# Minibinder design against a Pseudomonadota response regulatory domain

The binder covered a surface formed by two helices and the neighbouring loops of a response regulatory domain-containing protein from Pseudomonadota. This surface mixed aliphatic side chains and tyrosines with several acidic residues. The starting design was an 82-residue helical minibinder that faced it with helices 1 and 3.

Target sequence: MILPASDSEEERTSILVVEDEILVRYVICDYLRDCGFHVIEAGTADEALECLRSHKDVGVVFSDVRMPGSLDGIGLSQRVRLLYPHIPVILTSGHLLPGETDGTPLMTKPYVLGEVAQKIRAILDGGGDSSTSNSEAV

Starting binder sequence: MKSRREEQEELLKEFKEFLRRAFRKVEEMGDPEEIERFFDEYERELEEILDRFHVDEDTRFLLKERFKVMRRRILRRFRRRQ

In silico complex, binder last:
Amino acid sequence: MILPASDSEEERTSILVVEDEILVRYVICDYLRDCGFHVIEAGTADEALECLRSHKDVGVVFSDVRMPGSLDGIGLSQRVRLLYPHIPVILTSGHLLPGETDGTPLMTKPYVLGEVAQKIRAILDGGGDSSTSNSEAV
Amino acid sequence: MKSRREEQEELLKEFKEFLRRAFRKVEEMGDPEEIERFFDEYERELEEILDRFHVDEDTRFLLKERFKVMRRRILRRFRRRQ
Repeated sequence: MILPASDSEEERTSILVVEDEILVRYVICDYLRDCGFHVIEAGTADEALECLRSHKDVGVVFSDVRMPGSLDGIGLSQRVRLLYPHIPVILTSGHLLPGETDGTPLMTKPYVLGEVAQKIRAILDGGGDSSTSNSEAV
Repeated sequence: MKSRREEQEELLKEFKEFLRRAFRKVEEMGDPEEIERFFDEYERELEEILDRFHVDEDTRFLLKERFKVMRRRILRRFRRRQ
């Protein structure tokens, strides 16, 4: 393959990863990029909302619940539901918080990296068209 | 005295270098069994890094997962070349 041109930029969706711990953020983002995802990083809910405003290609938000700043991950998910109702949110937490997610999908820590990628893929596939997949195993 | 944030930044630098060093070392090898032995020993170095920085269990699990993914992909590539 010697064709460098992007094959369909309008069909590419980005994963917005929201995590304040730099090491955790690096690991998940690096892994997701290895899987072929386009990844946008944010360290706070405010940064995440700015990313959503400036990037129209975000297809899913993957966010920690506990974050410093004006909003935590639950607050972020509520704002995304209000402002961008077609963008699903996945929350992650290190402890049991019954009723705190308000029905938003939750992945408990420690999460297995492959399961994160599978969940994101399922959301993107389930919410999109049924275009023929050209994903060949790498 | 180093703050918590400074320690996390140092750990991140060390982890990135840890992964990069594995790539460089493995490129000098051509034998999957030699590469397996290298990774077995190299994982002990990862544990020492994680212990030195007092990494919590959730973060430790995540960093070890990233290492396992890298190891798996490298070995798969070399087995196909054999």

All structures were computed, and the effect of each mutation was inferred from the predicted interface rather than measured. Each candidate was made from the best design so far and compared with it.

## Helix 3 and the loop before it

The first candidate, L62A in binder helix 3, left predicted binding about the same. Leucine had reached the target's Val24, Val27, Tyr111 and Leu113, whereas alanine touched only the two valines. Removing so much nonpolar surface might have been costly, and the contacts did not explain why it was tolerated. The starting design was retained.

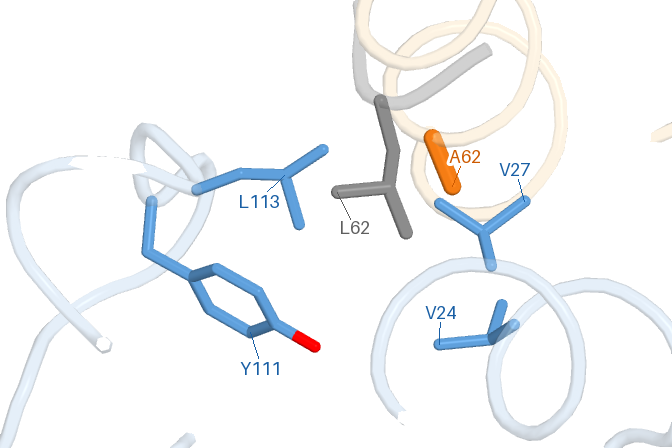
L62A beside target Val24, Val27, Tyr111 and Leu113, with the old side chain in gray, the new one in orange and target residues in blue. Only one of the repeated predictions is pictured each time, with dashes for its possible hydrogen bonds; the text counts only contacts that most of the models share.

With R66N, one turn further along, the modelled interface deteriorated. Arginine had lain against the target's Val27 and Leu113 and formed salt bridges with Asp30 and Asp34. Asparagine still met Val27 and hydrogen-bonded to Asp30, but gave up Leu113 and the salt bridges, and binder Gln8 lost contact with target Ile22. A short, neutral side chain probably covered too little of this partly nonpolar, partly acidic patch. Arginine stayed.

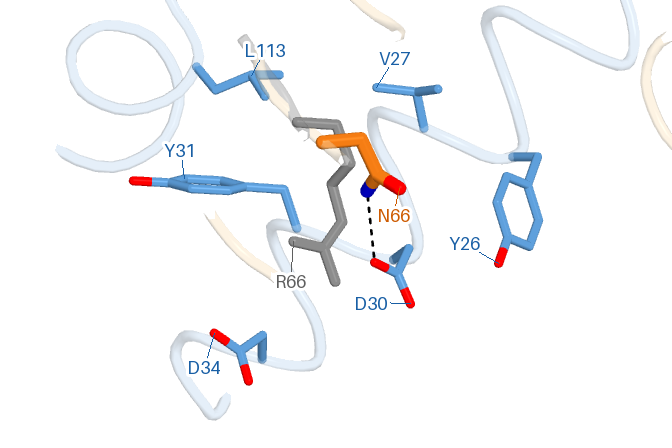
R66N with target Val27, Asp30, Asp34 and Leu113.

E65Q, at the adjacent position, was predicted to bind better. Glutamate had simply rested against the target's Leu113. Glutamine kept that contact, added Val112 and hydrogen-bonded to the backbone of Tyr111 and Leu113. Its amide can both donate and accept hydrogen bonds, while a carboxylate normally only accepts, which plausibly suited this exposed backbone. This candidate became the best design so far.

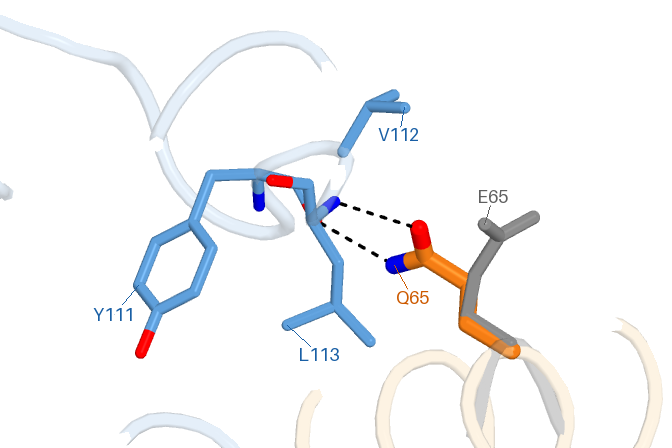
E65Q with target Tyr111, Val112 and Leu113.

D58E, near the start of helix 3, made no real difference to the prediction. Aspartate had only grazed the target's Lys109 and Pro110, and the longer glutamate settled against Lys109. Despite their opposite charges, no salt bridge appeared, and the mutation was not kept.

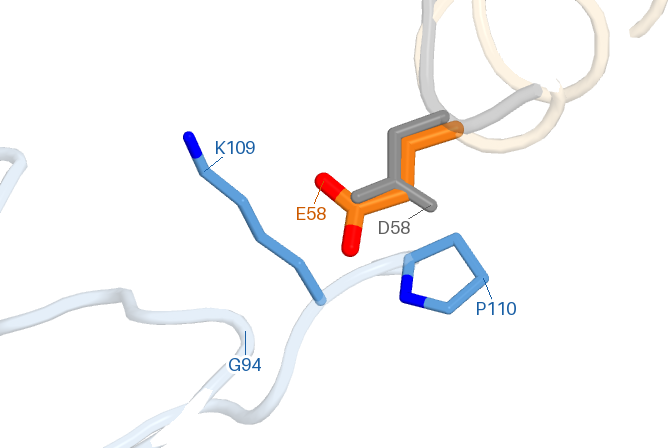
D58E near target Gly94, Lys109 and Pro110.

Predicted binding also held level with H54G, in the binder loop before helix 3. Neither histidine nor glycine made a lasting contact with the target, so there was little at the interface to gain or lose. The design kept His54.

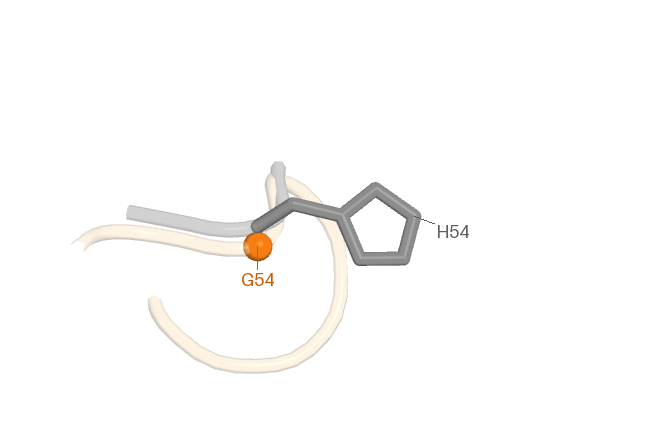
H54G, with no target residue close enough to be drawn.

## The helix 1 face and its surroundings

The candidate carrying L12F in binder helix 1 came out behind in the prediction. Leucine had packed against the target's Leu23 and Tyr26, and phenylalanine touched these plus Ile22. The added contact did not account for the decline, although a rigid ring may have fitted the space less comfortably than a branched chain. Leucine was retained.

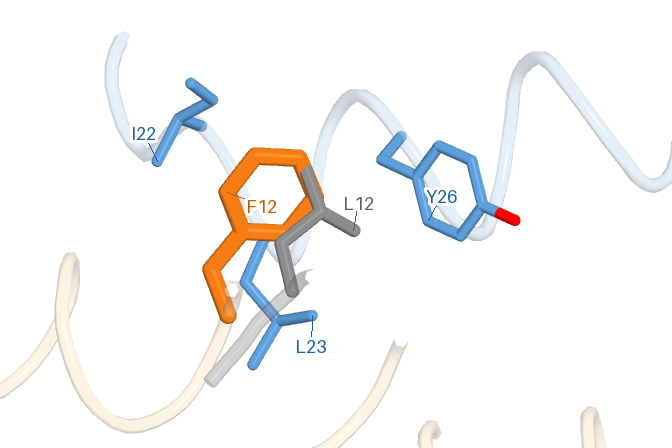
L12F against target Ile22, Leu23 and Tyr26.

For K16G, a turn further on, predicted binding was much weaker. Lysine had lain against the target's Tyr26, as its long hydrocarbon stem allows, whereas glycine offered no lasting contact. Binder Arg66 also lost its contact with target Val27. Glycine tends to destabilize helices, so the damage may have reflected both the missing side chain and a less secure helix. The mutation was discarded.

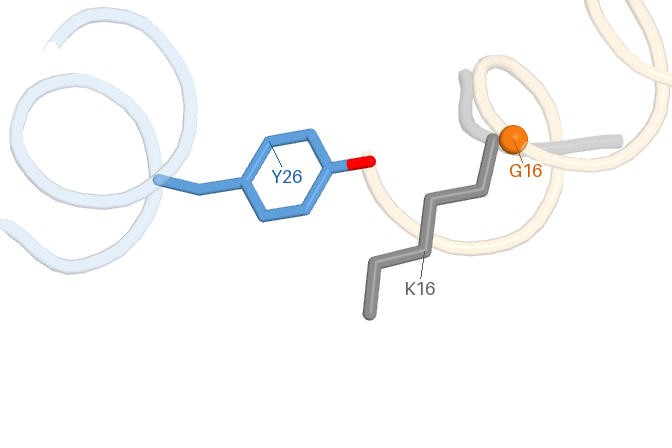
K16G beside target Tyr26.

The next candidate combined E9A and K16I in helix 1 with F61Y in helix 3, and was predicted to bind worse. Alanine lost the contact that glutamate had made with the target's Ile22. Isoleucine still touched Tyr26, and tyrosine met Pro110 as phenylalanine had. The lost contact or isoleucine's poorer fit to a helix could have contributed, but this candidate could not separate the causes. None of the three was kept.

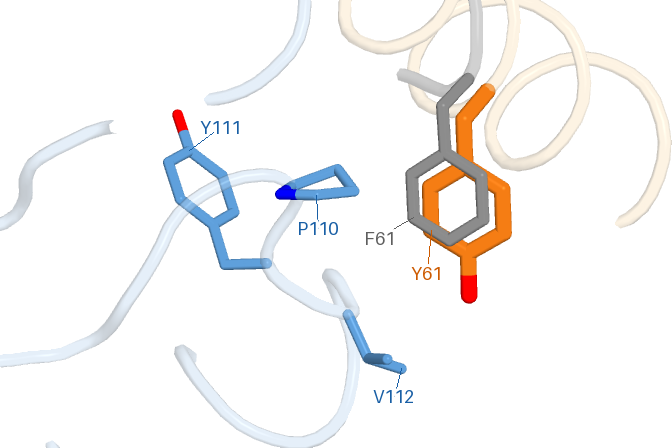
F61Y near target Pro110, Tyr111 and Val112.

Y42Q, in binder helix 2, was neutral in the prediction. Neither side chain engaged the target, consistent with this helix supporting the fold from behind the binding face. Tyr42 remained.

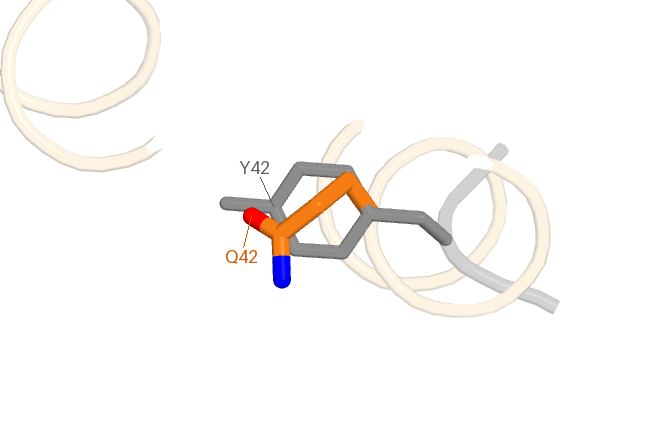
Y42Q, with no target residue near enough to appear.

When L12F was combined with F61M and L62I in helix 3, the modelled interface deteriorated. Phenylalanine again added the target's Ile22, and methionine preserved the contact with Pro110. Isoleucine met Pro110 and Tyr111 but lost leucine's contacts with Val24, Val27 and Leu113.

Elsewhere, binder Arg4 gained a salt bridge to target Glu21, binder Asp58 reached target Lys109, and binder Phe15 shifted from target Tyr26 to Leu23. Binder Arg66 lost its salt bridge to target Asp34. Since L12F had already been unfavorable alone, the decline could not be pinned on the helix 3 mutations. The E65Q design remained the best so far.

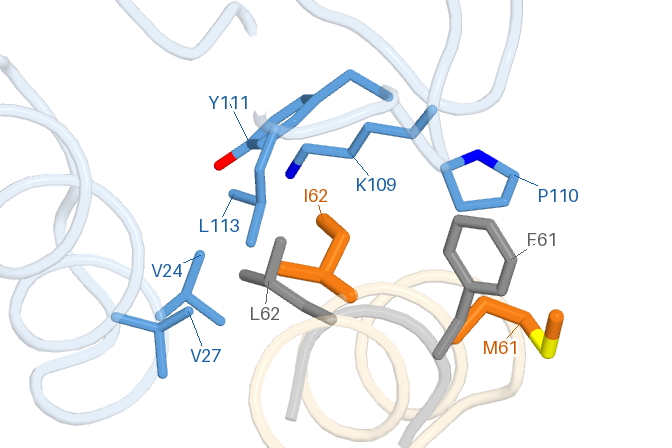
L62I and F61M with target Val24, Val27, Pro110, Tyr111 and Leu113.

## The patch around target Val27 and its flanks

R66Y, in helix 3, came out ahead in the prediction. Arginine had touched the target's Val27 and formed salt bridges with Asp30 and Asp34. Tyrosine gave up the salt bridges, but packed against both Val27 and Asp30 and hydrogen-bonded to the latter. Binder Gln8 also gained a hydrogen bond to the backbone of target Ile22, while binder Phe15 moved from target Tyr26 to Leu23 and binder Asp58 met target Lys109.

Asparagine had also hydrogen-bonded to Asp30, so the advantage more likely came from the ring's broad surface or the accompanying adjustments. This became the best design so far.

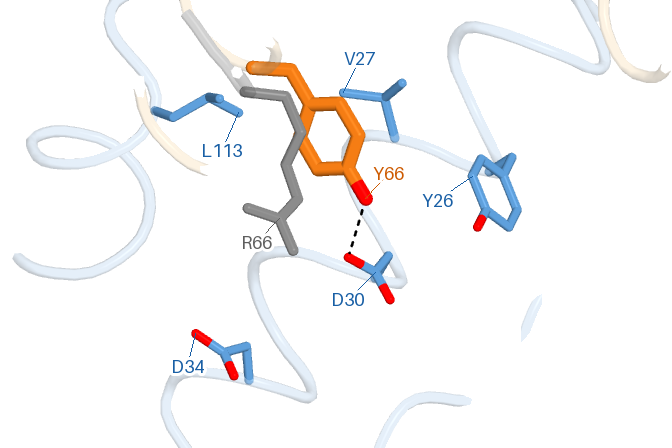
R66Y with target Val27, Asp30, Asp34 and Leu113.

T59N, early in helix 3, was expected neither to help nor to hurt. Both small polar side chains rested on the target's Val24. Binder Leu63 gained a contact with target Val27, without an evident benefit, and threonine was kept.

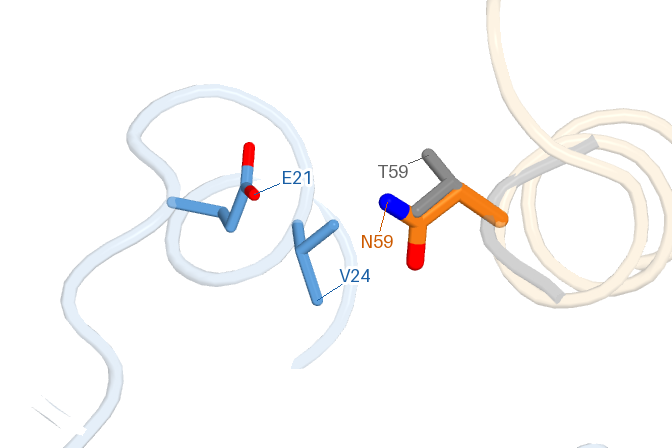
T59N beside target Glu21 and Val24.

Enlarging the ring with Y66W left the modelled interface about as good as before. Tryptophan reproduced tyrosine's packing against the target's Val27 and Asp30, along with the hydrogen bond to Asp30. Binder Phe15 gained target Tyr26 and Val27, and binder Leu63 also reached Val27, while binder Glu9 lost target Ile22. The site appeared to accept either ring, and tyrosine stayed.

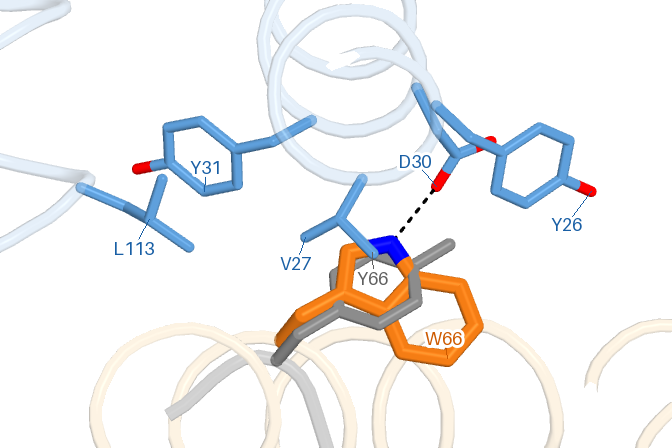
Y66W with target Tyr26, Val27, Asp30 and Tyr31.

Tested alone, F61Y did not appreciably alter predicted binding. Both rings lay against the target's Pro110, and the hydroxyl found no new partner. This suggested that the earlier decline with E9A and K16I had come from helix 1, although the background had since changed. Phe61 was retained.

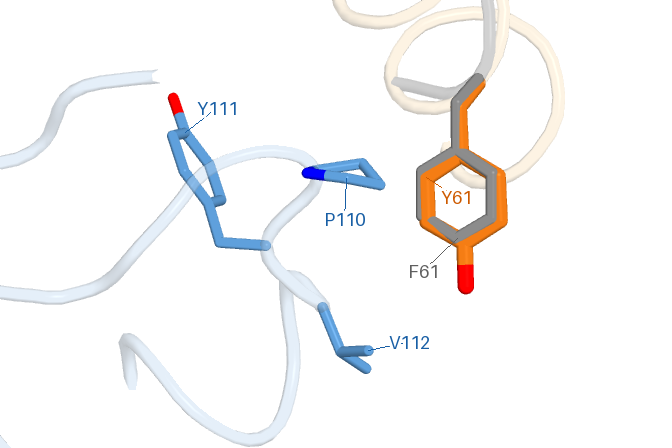
F61Y beside target Pro110, Tyr111 and Val112.

K16R, in helix 1, came out level in the prediction. Arginine packed against the target's Tyr26 as lysine had, while binder Phe61 gained target Val112 and binder Glu9 lost target Ile22. Together with the glycine and isoleucine candidates, this was consistent with a preference for a long, helix-friendly side chain. Lysine stayed.

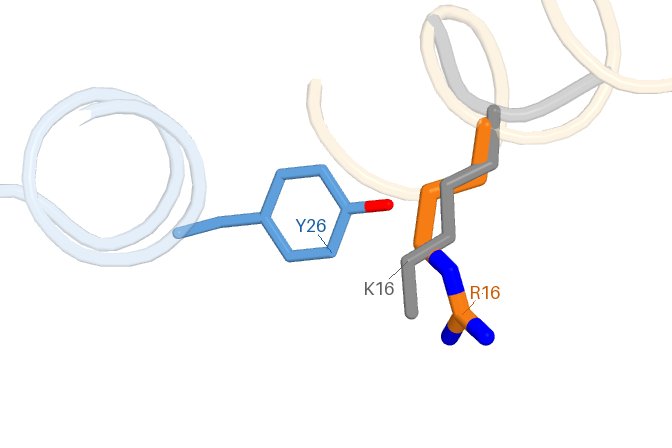
K16R against target Tyr26.

## Around target Leu23 and the interface rim

A candidate with F15Y in helix 1 and L63A and Y66F in helix 3 had stronger predicted binding. Tyrosine at 15 kept phenylalanine's contact with the target's Leu23, while alanine at 63 only brushed that residue, which leucine had packed against. Phenylalanine at 66 lost the hydrogen bond to target Asp30 but still covered Val27 and Asp30, and also reached Leu113. Binder Glu9 lost target Ile22.

The smaller residue at 63 may have let the rings settle differently, but no single mutation could be credited. The hydrogen bond from position 66 was evidently dispensable in this combination. All three were carried forward in the new best design so far.

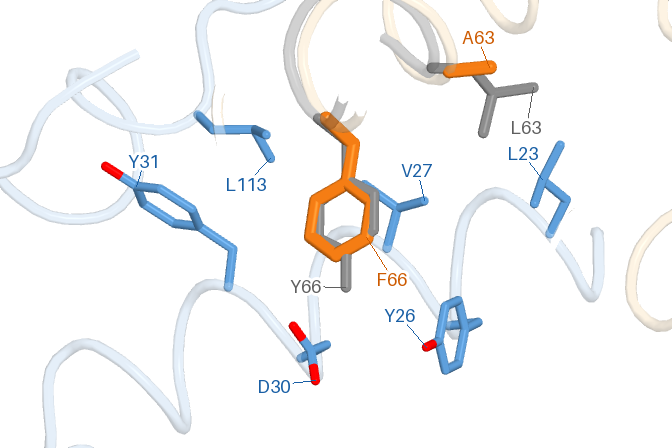
Y66F and L63A with target Leu23, Val27, Asp30 and Leu113.

A63K, F66L and R72F, all in helix 3, were together predicted to bind far worse. The model could no longer place the binder with confidence, so no new contacts could be assigned. Previously, binder Ala63 had sat close to target Leu23, binder Phe66 had covered target Val27, Asp30 and Leu113, and binder Arg72 had made no lasting contact. A long, charged residue near Leu23 and the loss of the ring were plausible causes, but neither was isolated. The candidate was dropped.

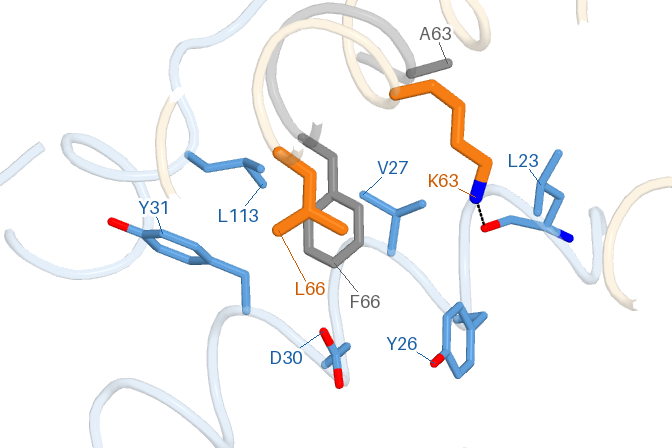
F66L and A63K with target Leu23, Val27, Asp30 and Leu113.

With Q8R, early in helix 1, predicted binding stayed much the same. Glutamine had packed against the target's Ile22 and hydrogen-bonded to its backbone. Arginine instead lay against Glu21 and formed a salt bridge with it. Binder Arg4 lost its salt bridge to target Asp20, while a like-charge approach between binder Asp56 and target Glu21 disappeared. Gains and losses apparently balanced, and glutamine was kept.

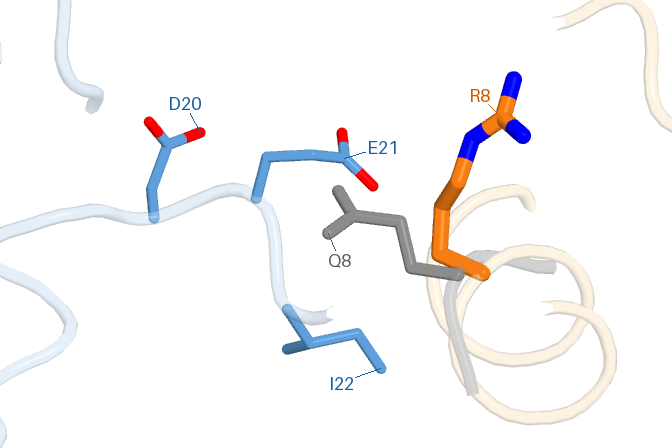
Q8R near target Asp20, Glu21 and Ile22.

K68W, in helix 3, also produced no meaningful change in the prediction. Neither lysine nor tryptophan made a persistent contact with the target, so the large ring added no interface. It was not carried forward.

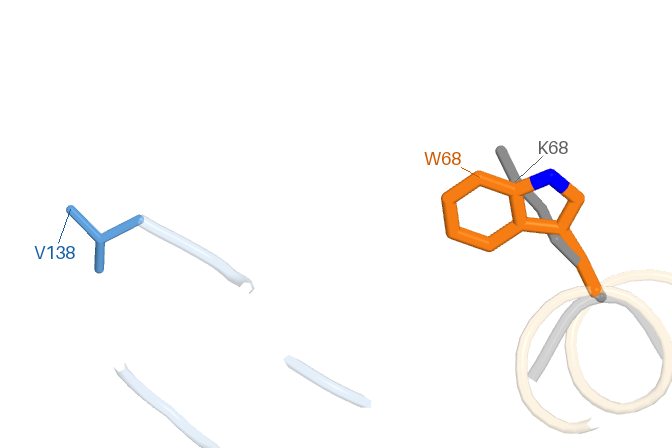
K68W with target Val138.

## What the predictions favored at this surface

The best design overall was the candidate that introduced F15Y, L63A and Y66F. It differed from the start by F15Y, L63A, E65Q and R66F, had a confidently modelled interface and was predicted to bind far better.

Final binder sequence: MKSRREEQEELLKEYKEFLRRAFRKVEEMGDPEEIERFFDEYERELEEILDRFHVDEDTRFLAKQFFKVMRRRILRRFRRRQ

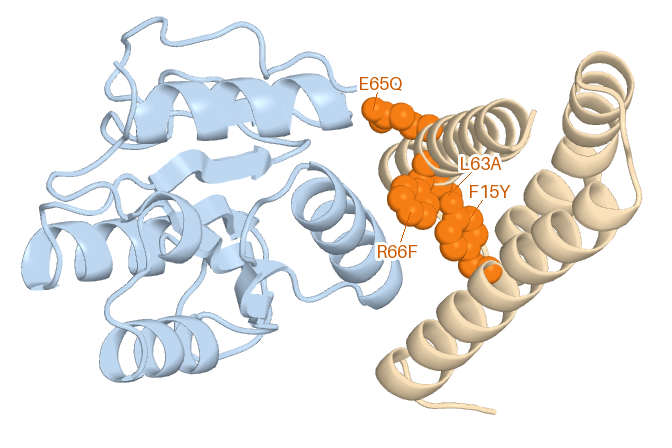
The whole final complex, with the target in pale blue, the binder in pale orange and the side chains that differ from the start as orange spheres.

On helix 3, the predictions favored glutamine at binder position 65, pairing with the backbone of target Tyr111 and Leu113, and an aromatic ring at 66, covering target Val27 and Asp30. Binder Leu62 occupied the neighbouring nonpolar patch, although alanine was tolerated there in the starting design. Binder Phe61 and Val69 flanked these residues against target Pro110 and Tyr31, and binder Arg73 formed salt bridges with target Asp30 and Asp34.

On helix 1, the predictions favored leucine at 12 against target Ile22, Leu23 and Tyr26, and lysine or arginine at 16 against Tyr26. Binder Leu11 and Tyr15 also covered target Leu23, though Tyr15 and the nearby Ala63 were supported only as part of their combination with Phe66.

The predictions argued against phenylalanine at 12, glycine at 16, asparagine at 66 and the combination of Lys63, Leu66 and Phe72. Changes at the rim or away from the target brought no predicted gain, even when they created a salt bridge. The favored binder offered well-fitted nonpolar cover for the target's helical face and a neutral amide for its exposed backbone.